# A helical minibinder for a bacterial cytoplasmic protein

The starting design is an 88-residue minibinder that rests its second and third helices against its target, a bacterial cytoplasmic protein.

Target sequence: MDCIEAHKYSFANKTMLKHEKKCGCFYCCKIFSPNEIEDWCEDEPDWTAICPYCGIDSVIGESIGYPLTKESLEKMHKEWF

Starting design: SPELVRQFRSEAAQLDALANQLQALIKERGVRDENILELLAGVIKLIAELKELEPEPLSDAELEHYIRQIQSAKRTVKFHIKKIREAQ

Here is the predicted structure of the unmutated complex.
């Protein structure tokens, strides 16, 4: 999975993120527990996570098939930001 | 595709309108949140880039990439507009 394909996992992801132990934000490049997420945006058919550190809808879970590392998040940031 | 070109234009126009709403709300309420101010600055930059584009010659893959950027920006801007309004 490349960083372009990974983007689809950043929206309507509340159900998916509830099963993750780790997630990451590809805007601010921080890695954290989904339990830190307090804000969700309604985004039919589910809700979209808002990053608790930067306030951007750029959160992906560890299990999506894209590496959850600082380097991989920075690459994804460059593609989308 | 003509369908994706129409979607691109519609999404870009919606983002521009939302950015204007957020900017007005920031001024009205005196918002000082650095994350919200950085968001608005980034969205204004994206809008400027979109206005320089001719969408007709772009491939479907290129159009879809821009549409995803715009939709993500709209989502985040809508969230913060709602949050600022509800805080009052």
């Amino acid at each position: 999975m490349d960083c372009i394909e990974a983007h689809k996992y950043s929206f309507a992801n509340k159900t998916m993120l509830k099963h993750e132990k780790k997630c990451g934000c590809f805007y601010c490049c921080k890695i954290f527990s989904p339990n830190e997420i307090e804000d969700w945006c309604e985004d039919e058919p589910d809700w979209t996570a808002i990053c608790p550190y930067c306030g951007i809808d750029s959160v992906i879970g560890e299990s999506i098939g894209y590496p959850l590392t600082k380097e991989s998040l920075e690459k994804m940031h460059k593609e989308w930001f | 595709s003509p369908e994706l070109v129409r979607q691109f234009r519609s999404e870009a126009a919606q983002l521009d309108a939302l950015a204007n709403q957020l900017q007005a709300l920031i001024k009205e309420r005196g918002v000082r949140d650095e994350n919200i101010l950085e968001l608005l600055a980034g969205v204004i930059k994206l809008i400027a880039e979109l206005k320089e584009l001719e969408p007709e010659p772009l491939s479907d893959a290129e159009l879809e990439h821009y549409i995803r950027q715009i939709q993500s920006a709209k989502r985040t801007v809508k969230f913060h507009i709602k949050k600022i309004r509800e805080a009052q």

The site is mostly loops. Binder helix 3 runs from the target's helical Glu79 and Trp80 across a surface mixing aspartates with nonpolar side chains, while helix 2 meets target Tyr27, Tyr53, Cys54 and Ile56. All structures and binding effects here are computed, not measured in a laboratory.

## 1. Phe79→Val

Binder Phe79, on helix 3, lies against target Asp39, Cys41 and Ile50. Valine is predicted to impair binding severely. The mutant has no reliable placement, perhaps because valine is too short to cover this patch.

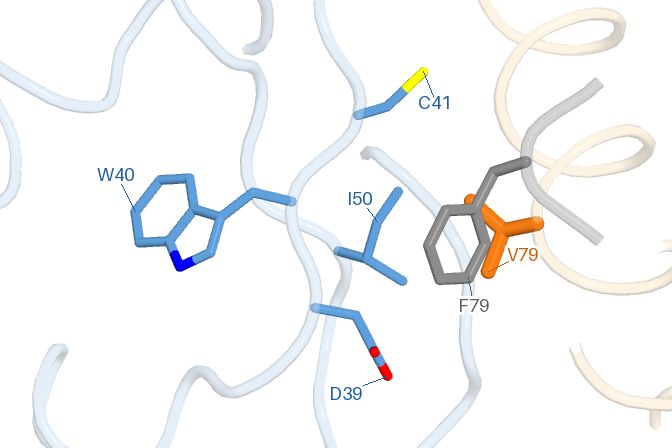
Phe79→Val, with the old side chain gray, the new one orange, and target Asp39, Trp40, Cys41 and Ile50 blue. These views use one predicted model apiece and draw its polar contacts as dashes; the text follows the consensus of the predictions, so the two can differ.

## 2. His80→Met

Methionine replaces a helix 3 histidine that hydrogen-bonds to the backbone of target Gly55. The edit is predicted to impair binding greatly. The complex becomes uncertain, plausibly because methionine's side chain cannot donate that hydrogen bond.

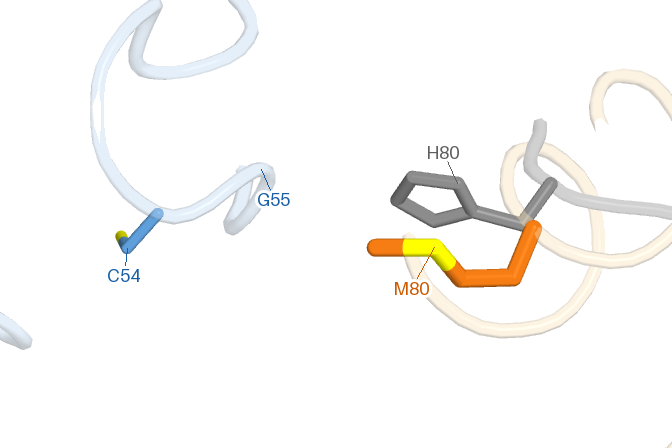
His80→Met beside target Cys54 and Gly55.

## 3. Thr76→Ile

Binder Thr76, on helix 3, touches target Ile56 and hydrogen-bonds to the backbone and side chain of Asp57. Isoleucine is predicted to impair binding sharply, leaving no dependable arrangement. It keeps threonine's branching but lacks the hydroxyl, probably leaving Asp57 against a bulkier, nonpolar group.

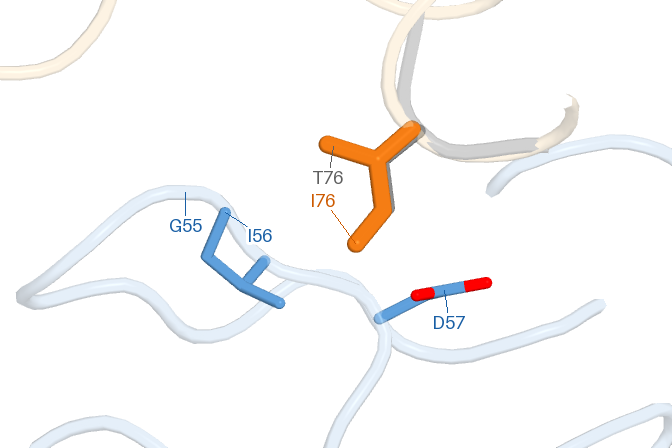
Thr76→Ile with target Gly55, Ile56 and Asp57.

## 4. Pro55→Gly

Binder Pro55 sits in a loop and makes no lasting contact with the target. Glycine is predicted to improve binding, and this mutant becomes the running best. Gly55 does not engage the target either, so contacts do not explain the gain. A more flexible loop may let the helices settle better.

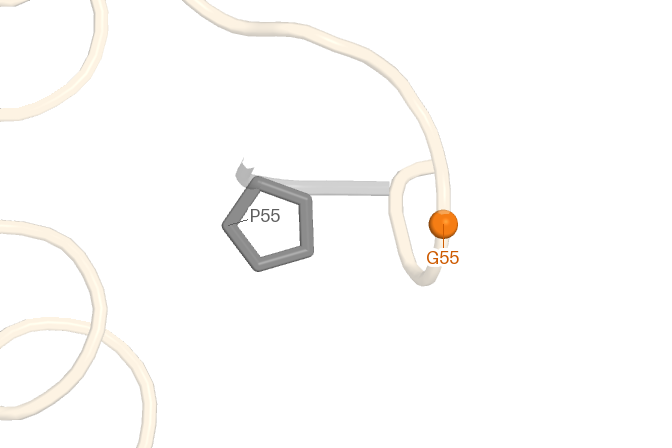
Pro55→Gly, with no target residue near enough to draw.

## 5. Arg75→His

On binder helix 3, Arg75 forms salt bridges with target Asp43 and Asp57 and lies along Phe11, Cys41 and Thr48. Histidine is predicted to impair binding heavily. No trustworthy complex emerges; a shorter, mostly neutral side chain probably cannot bridge the aspartates.

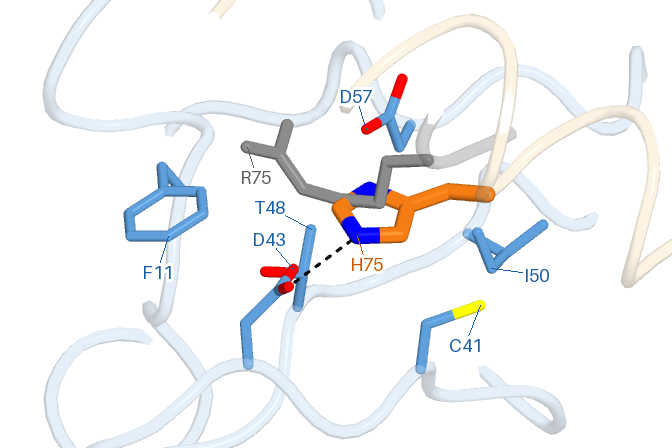
Arg75→His among target Phe11, Cys41, Asp43, Thr48 and Asp57.

## 6. Thr76→Gln

Glutamine takes the place of binder Thr76, the partner of target Ile56 and Asp57. This is predicted to impair binding markedly, and the new contacts cannot be assigned. Glutamine is polar, but its length likely carries the amide past the spot the hydroxyl occupies.

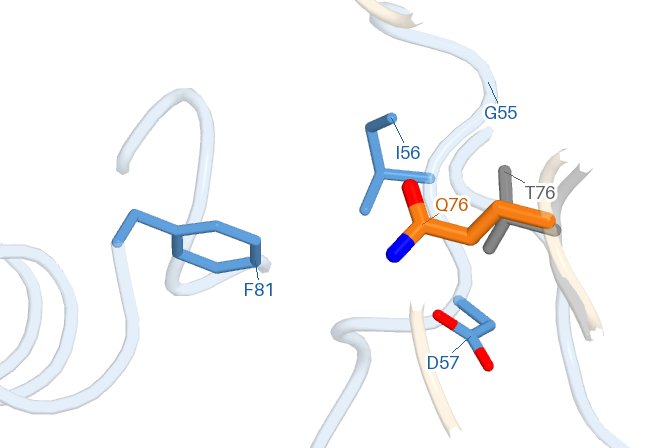
Thr76→Gln near target Gly55, Ile56, Asp57 and Phe81.

## 7. Phe79→Leu

This edit puts leucine where the binder's phenyl ring meets target Asp39, Cys41 and Ile50. It is predicted to impair binding greatly. The binder's position is unresolved, suggesting that hydrophobicity alone cannot replace a broad, flat ring.

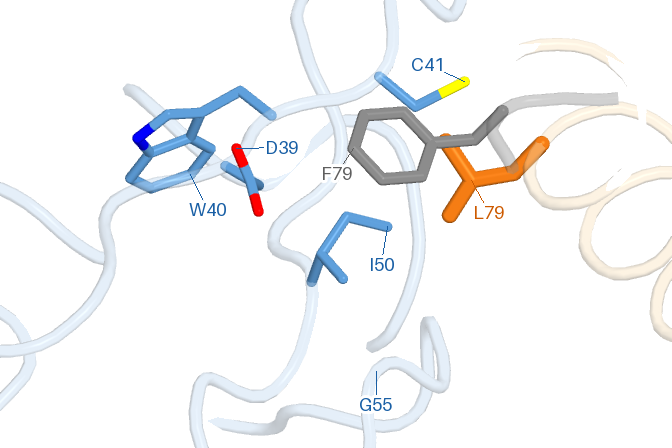
Phe79→Leu facing target Asp39, Trp40, Cys41 and Ile50.

## 8. Arg75→Lys

Binder Arg75, paired with target Asp43 and Asp57, becomes lysine, another cation. The swap is predicted to impair binding severely and yields no credible placement. Lysine's compact ammonium group probably lacks the reach and spread of hydrogen bonds that arginine's guanidinium offers.

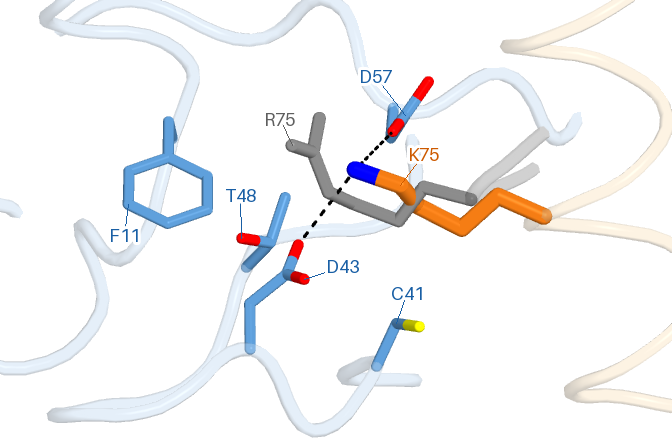
Arg75→Lys with target Phe11, Cys41, Asp43, Thr48 and Asp57.

## 9. Arg75→Ile

Isoleucine replaces the same binder arginine, which combines salt bridges with packing around target Phe11 and Cys41. The edit is predicted to impair binding strongly. Ile75 still touches target Cys41, Asp43, Thr48 and Asp57, but the salt bridges and the Phe11 contact disappear. Packing alone seems inadequate in this acidic spot.

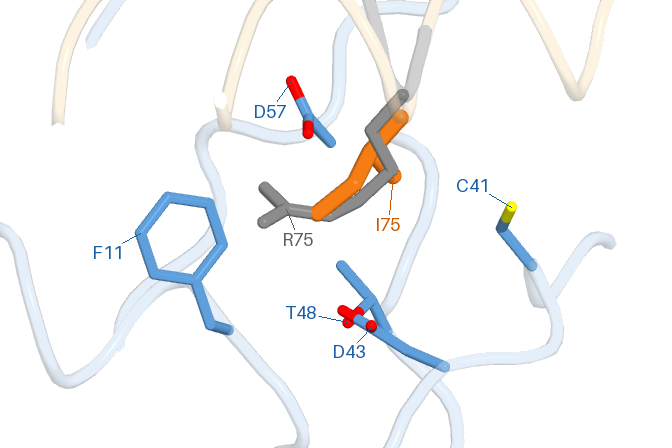
Arg75→Ile against target Phe11, Cys41, Asp43, Thr48 and Asp57.

## 10. Lys45→Glu

Binder Lys45, on helix 2, only grazes target Phe81. Reversing its charge is predicted to impair binding drastically, with no well-defined complex. So faint a contact does not explain the loss, though repulsion from the acidic target might.

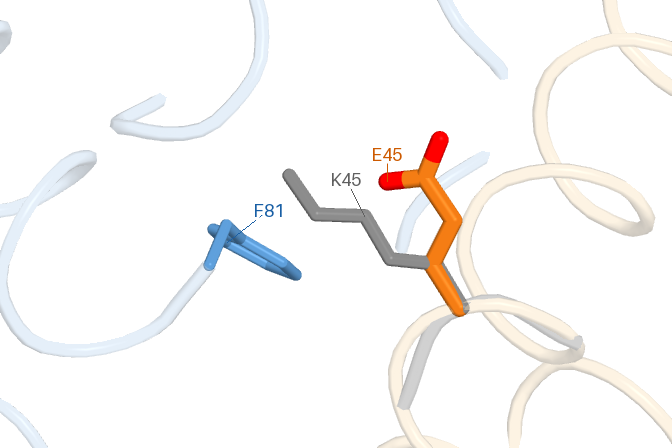
Lys45→Glu near target Phe81.

## 11. Phe79→Val

Valine again replaces the binder ring that covers target Asp39, Cys41 and Ile50, now with Gly55 in the binder's loop. It is predicted to impair binding severely here too. The placement remains unreliable, so the altered loop apparently cannot offset the lost packing.

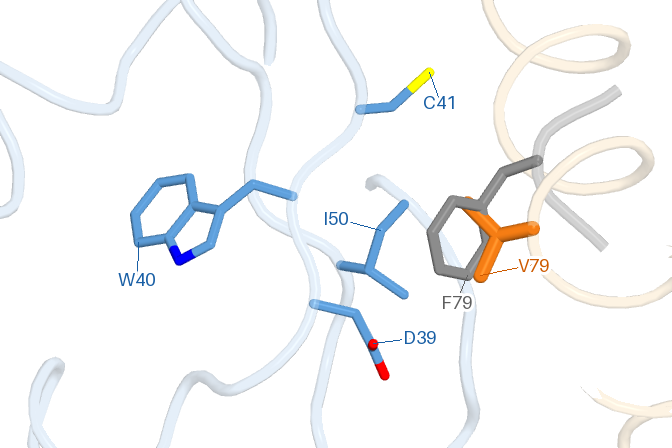
Phe79→Val beside target Asp39, Trp40, Cys41 and Ile50.

## 12. Thr76→Asn

Binder Thr76, hydrogen-bonded to target Asp57, becomes the small, polar asparagine. This is predicted to impair binding greatly. Asn76 touches target Ile56 and Asp57 and bonds to the backbones of Gly55 and Asp57. However, the bond to the Asp57 side chain goes, as does binder Arg75's packing there. All three replacements suggest that threonine's size and hydroxyl position matter.

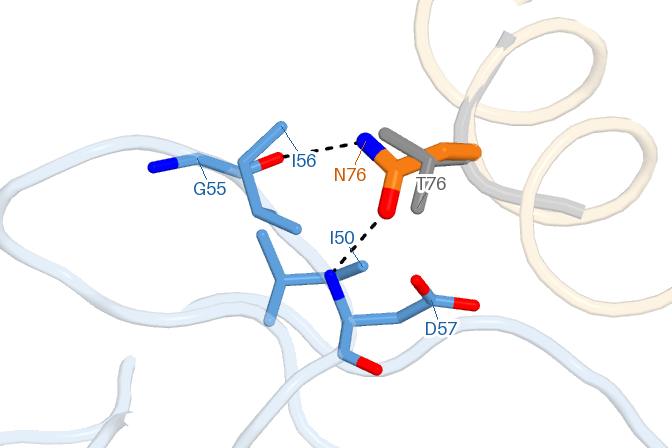
Thr76→Asn with target Ile50, Gly55, Ile56 and Asp57.

## 13. Gln69→Val

Gln69, on binder helix 3, rests on target Trp80 and hydrogen-bonds to its backbone. Valine is predicted to impair binding sharply. The interface cannot be modelled reliably, likely because valine supplies neither the reach nor the amide.

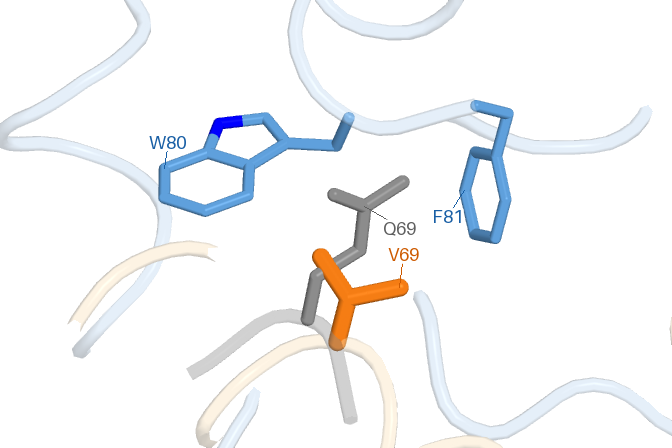
Gln69→Val next to target Trp80 and Phe81.

## 14. His65→Val

One helical turn earlier, binder His65 hydrogen-bonds to target Glu79 and leans on Trp80. Changing it to valine is predicted to impair binding heavily. No clear binding mode remains, plausibly because the polar bond and ring contact go together.

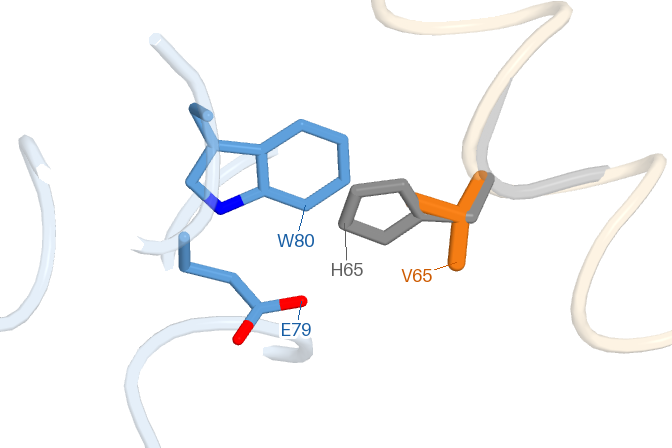
His65→Val near target Glu79 and Trp80.

## 15. Asn35→Arg

Binder Asn35, on helix 2, hydrogen-bonds to the backbone of target Tyr53 and touches Cys54. Arginine is predicted to improve binding and joins Gly55 in the running best. It keeps the Cys54 contact but loses the hydrogen bond, and binder Arg75 stops packing against Asp57. These contacts do not account for the gain; added positive charge may suit the acidic target.

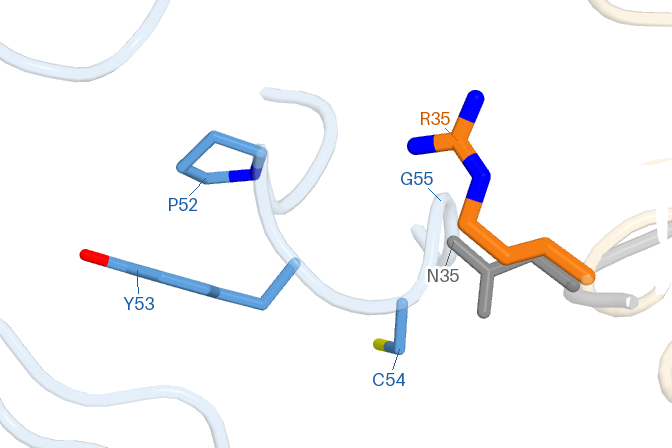
Asn35→Arg alongside target Pro52, Tyr53, Cys54 and Gly55.

## 16. Arg68→Leu

Arg68, on binder helix 3, lies against target Trp80. Leucine is predicted to improve binding and is carried forward with Gly55 and Arg35. Leu68 meets target His7 as well as Trp80, so a compact nonpolar side chain probably fits these rings better.

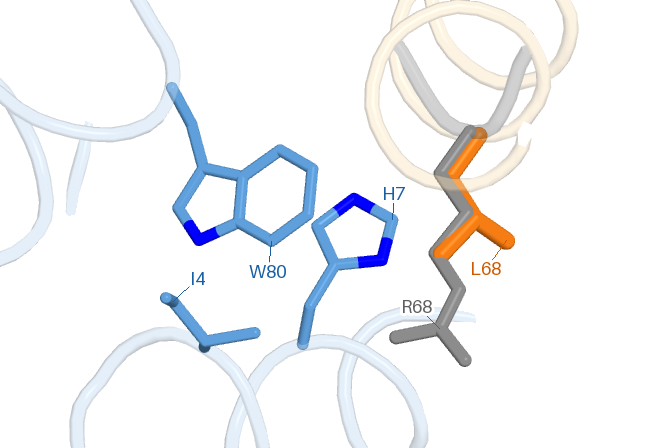
Arg68→Leu with target Ile4, His7 and Trp80.

## 17. His65→Tyr

Tyrosine replaces binder His65, the partner of target Glu79 and Trp80. The edit is predicted to impair binding. Tyr65 keeps those interactions and adds packing and a backbone hydrogen bond with Glu79, but binder Leu68 loses target His7. The larger ring may disturb the neighbouring fit.

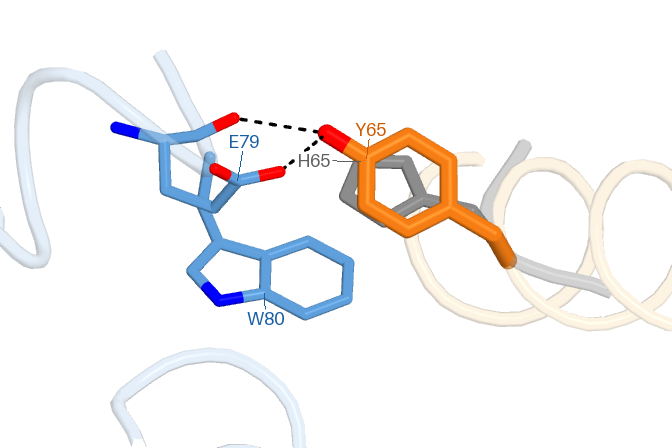
His65→Tyr beside target Glu79 and Trp80.

## 18. Phe79→His

Binder Phe79, over target Asp39, Cys41 and Ile50, becomes histidine. This is predicted to impair binding, though less than valine or leucine in their earlier backgrounds. His79 retains the packing and hydrogen-bonds to Asp39. Binder Arg75 and Lys83 gain packing against target Asp57 and Asp39 respectively, while Leu68 loses target His7. The patch appears to prefer a flat ring, ideally a nonpolar one.

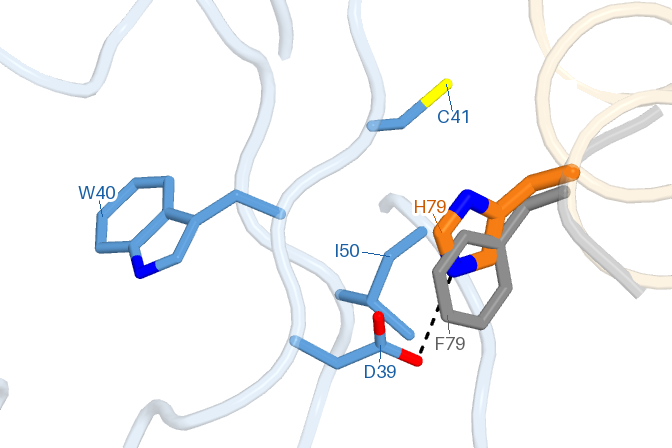
Phe79→His facing target Asp39, Trp40, Cys41 and Ile50.

## What this target wants

The overall best is mutant 16, Asn35→Arg/Pro55→Gly/Arg68→Leu. Together these edits are predicted to improve binding greatly over the start.

Final design: SPELVRQFRSEAAQLDALANQLQALIKERGVRDERILELLAGVIKLIAELKELEGEPLSDAELEHYILQIQSAKRTVKFHIKKIREAQ

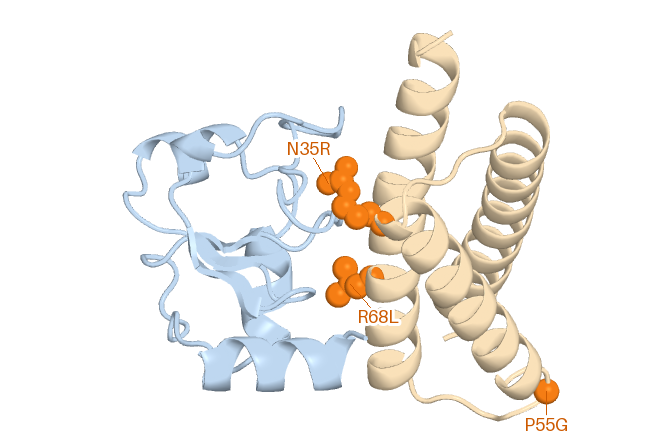
The final complex, with the target pale blue, the binder pale orange and Asn35→Arg/Pro55→Gly/Arg68→Leu as orange spheres.

The predictions favor an interface centred on binder helix 3. Arg75 bridges target Asp43 and Asp57, Thr76 offers Asp57 a hydroxyl, Phe79 covers Cys41 and Ile50, and His80 bonds to the target's Gly55 backbone. Around target Trp80, they favor a small polar ring at binder position 65, a compact hydrophobe at 68 and glutamine's amide at 69.

Elsewhere on the binder, they favor arginine at 35, lysine over glutamate at 45, and glycine at 55. Binder Glu38, Leu39, Ser72 and Lys83 also contact the target, but their importance is untested. The edits to avoid are those that remove helix 3's hydrogen bonds or salt bridges, or lose the ring at 79. Even lysine at 75 or asparagine at 76 carries a large predicted cost, suggesting that this site needs the side chain's shape as well as its charge or polarity.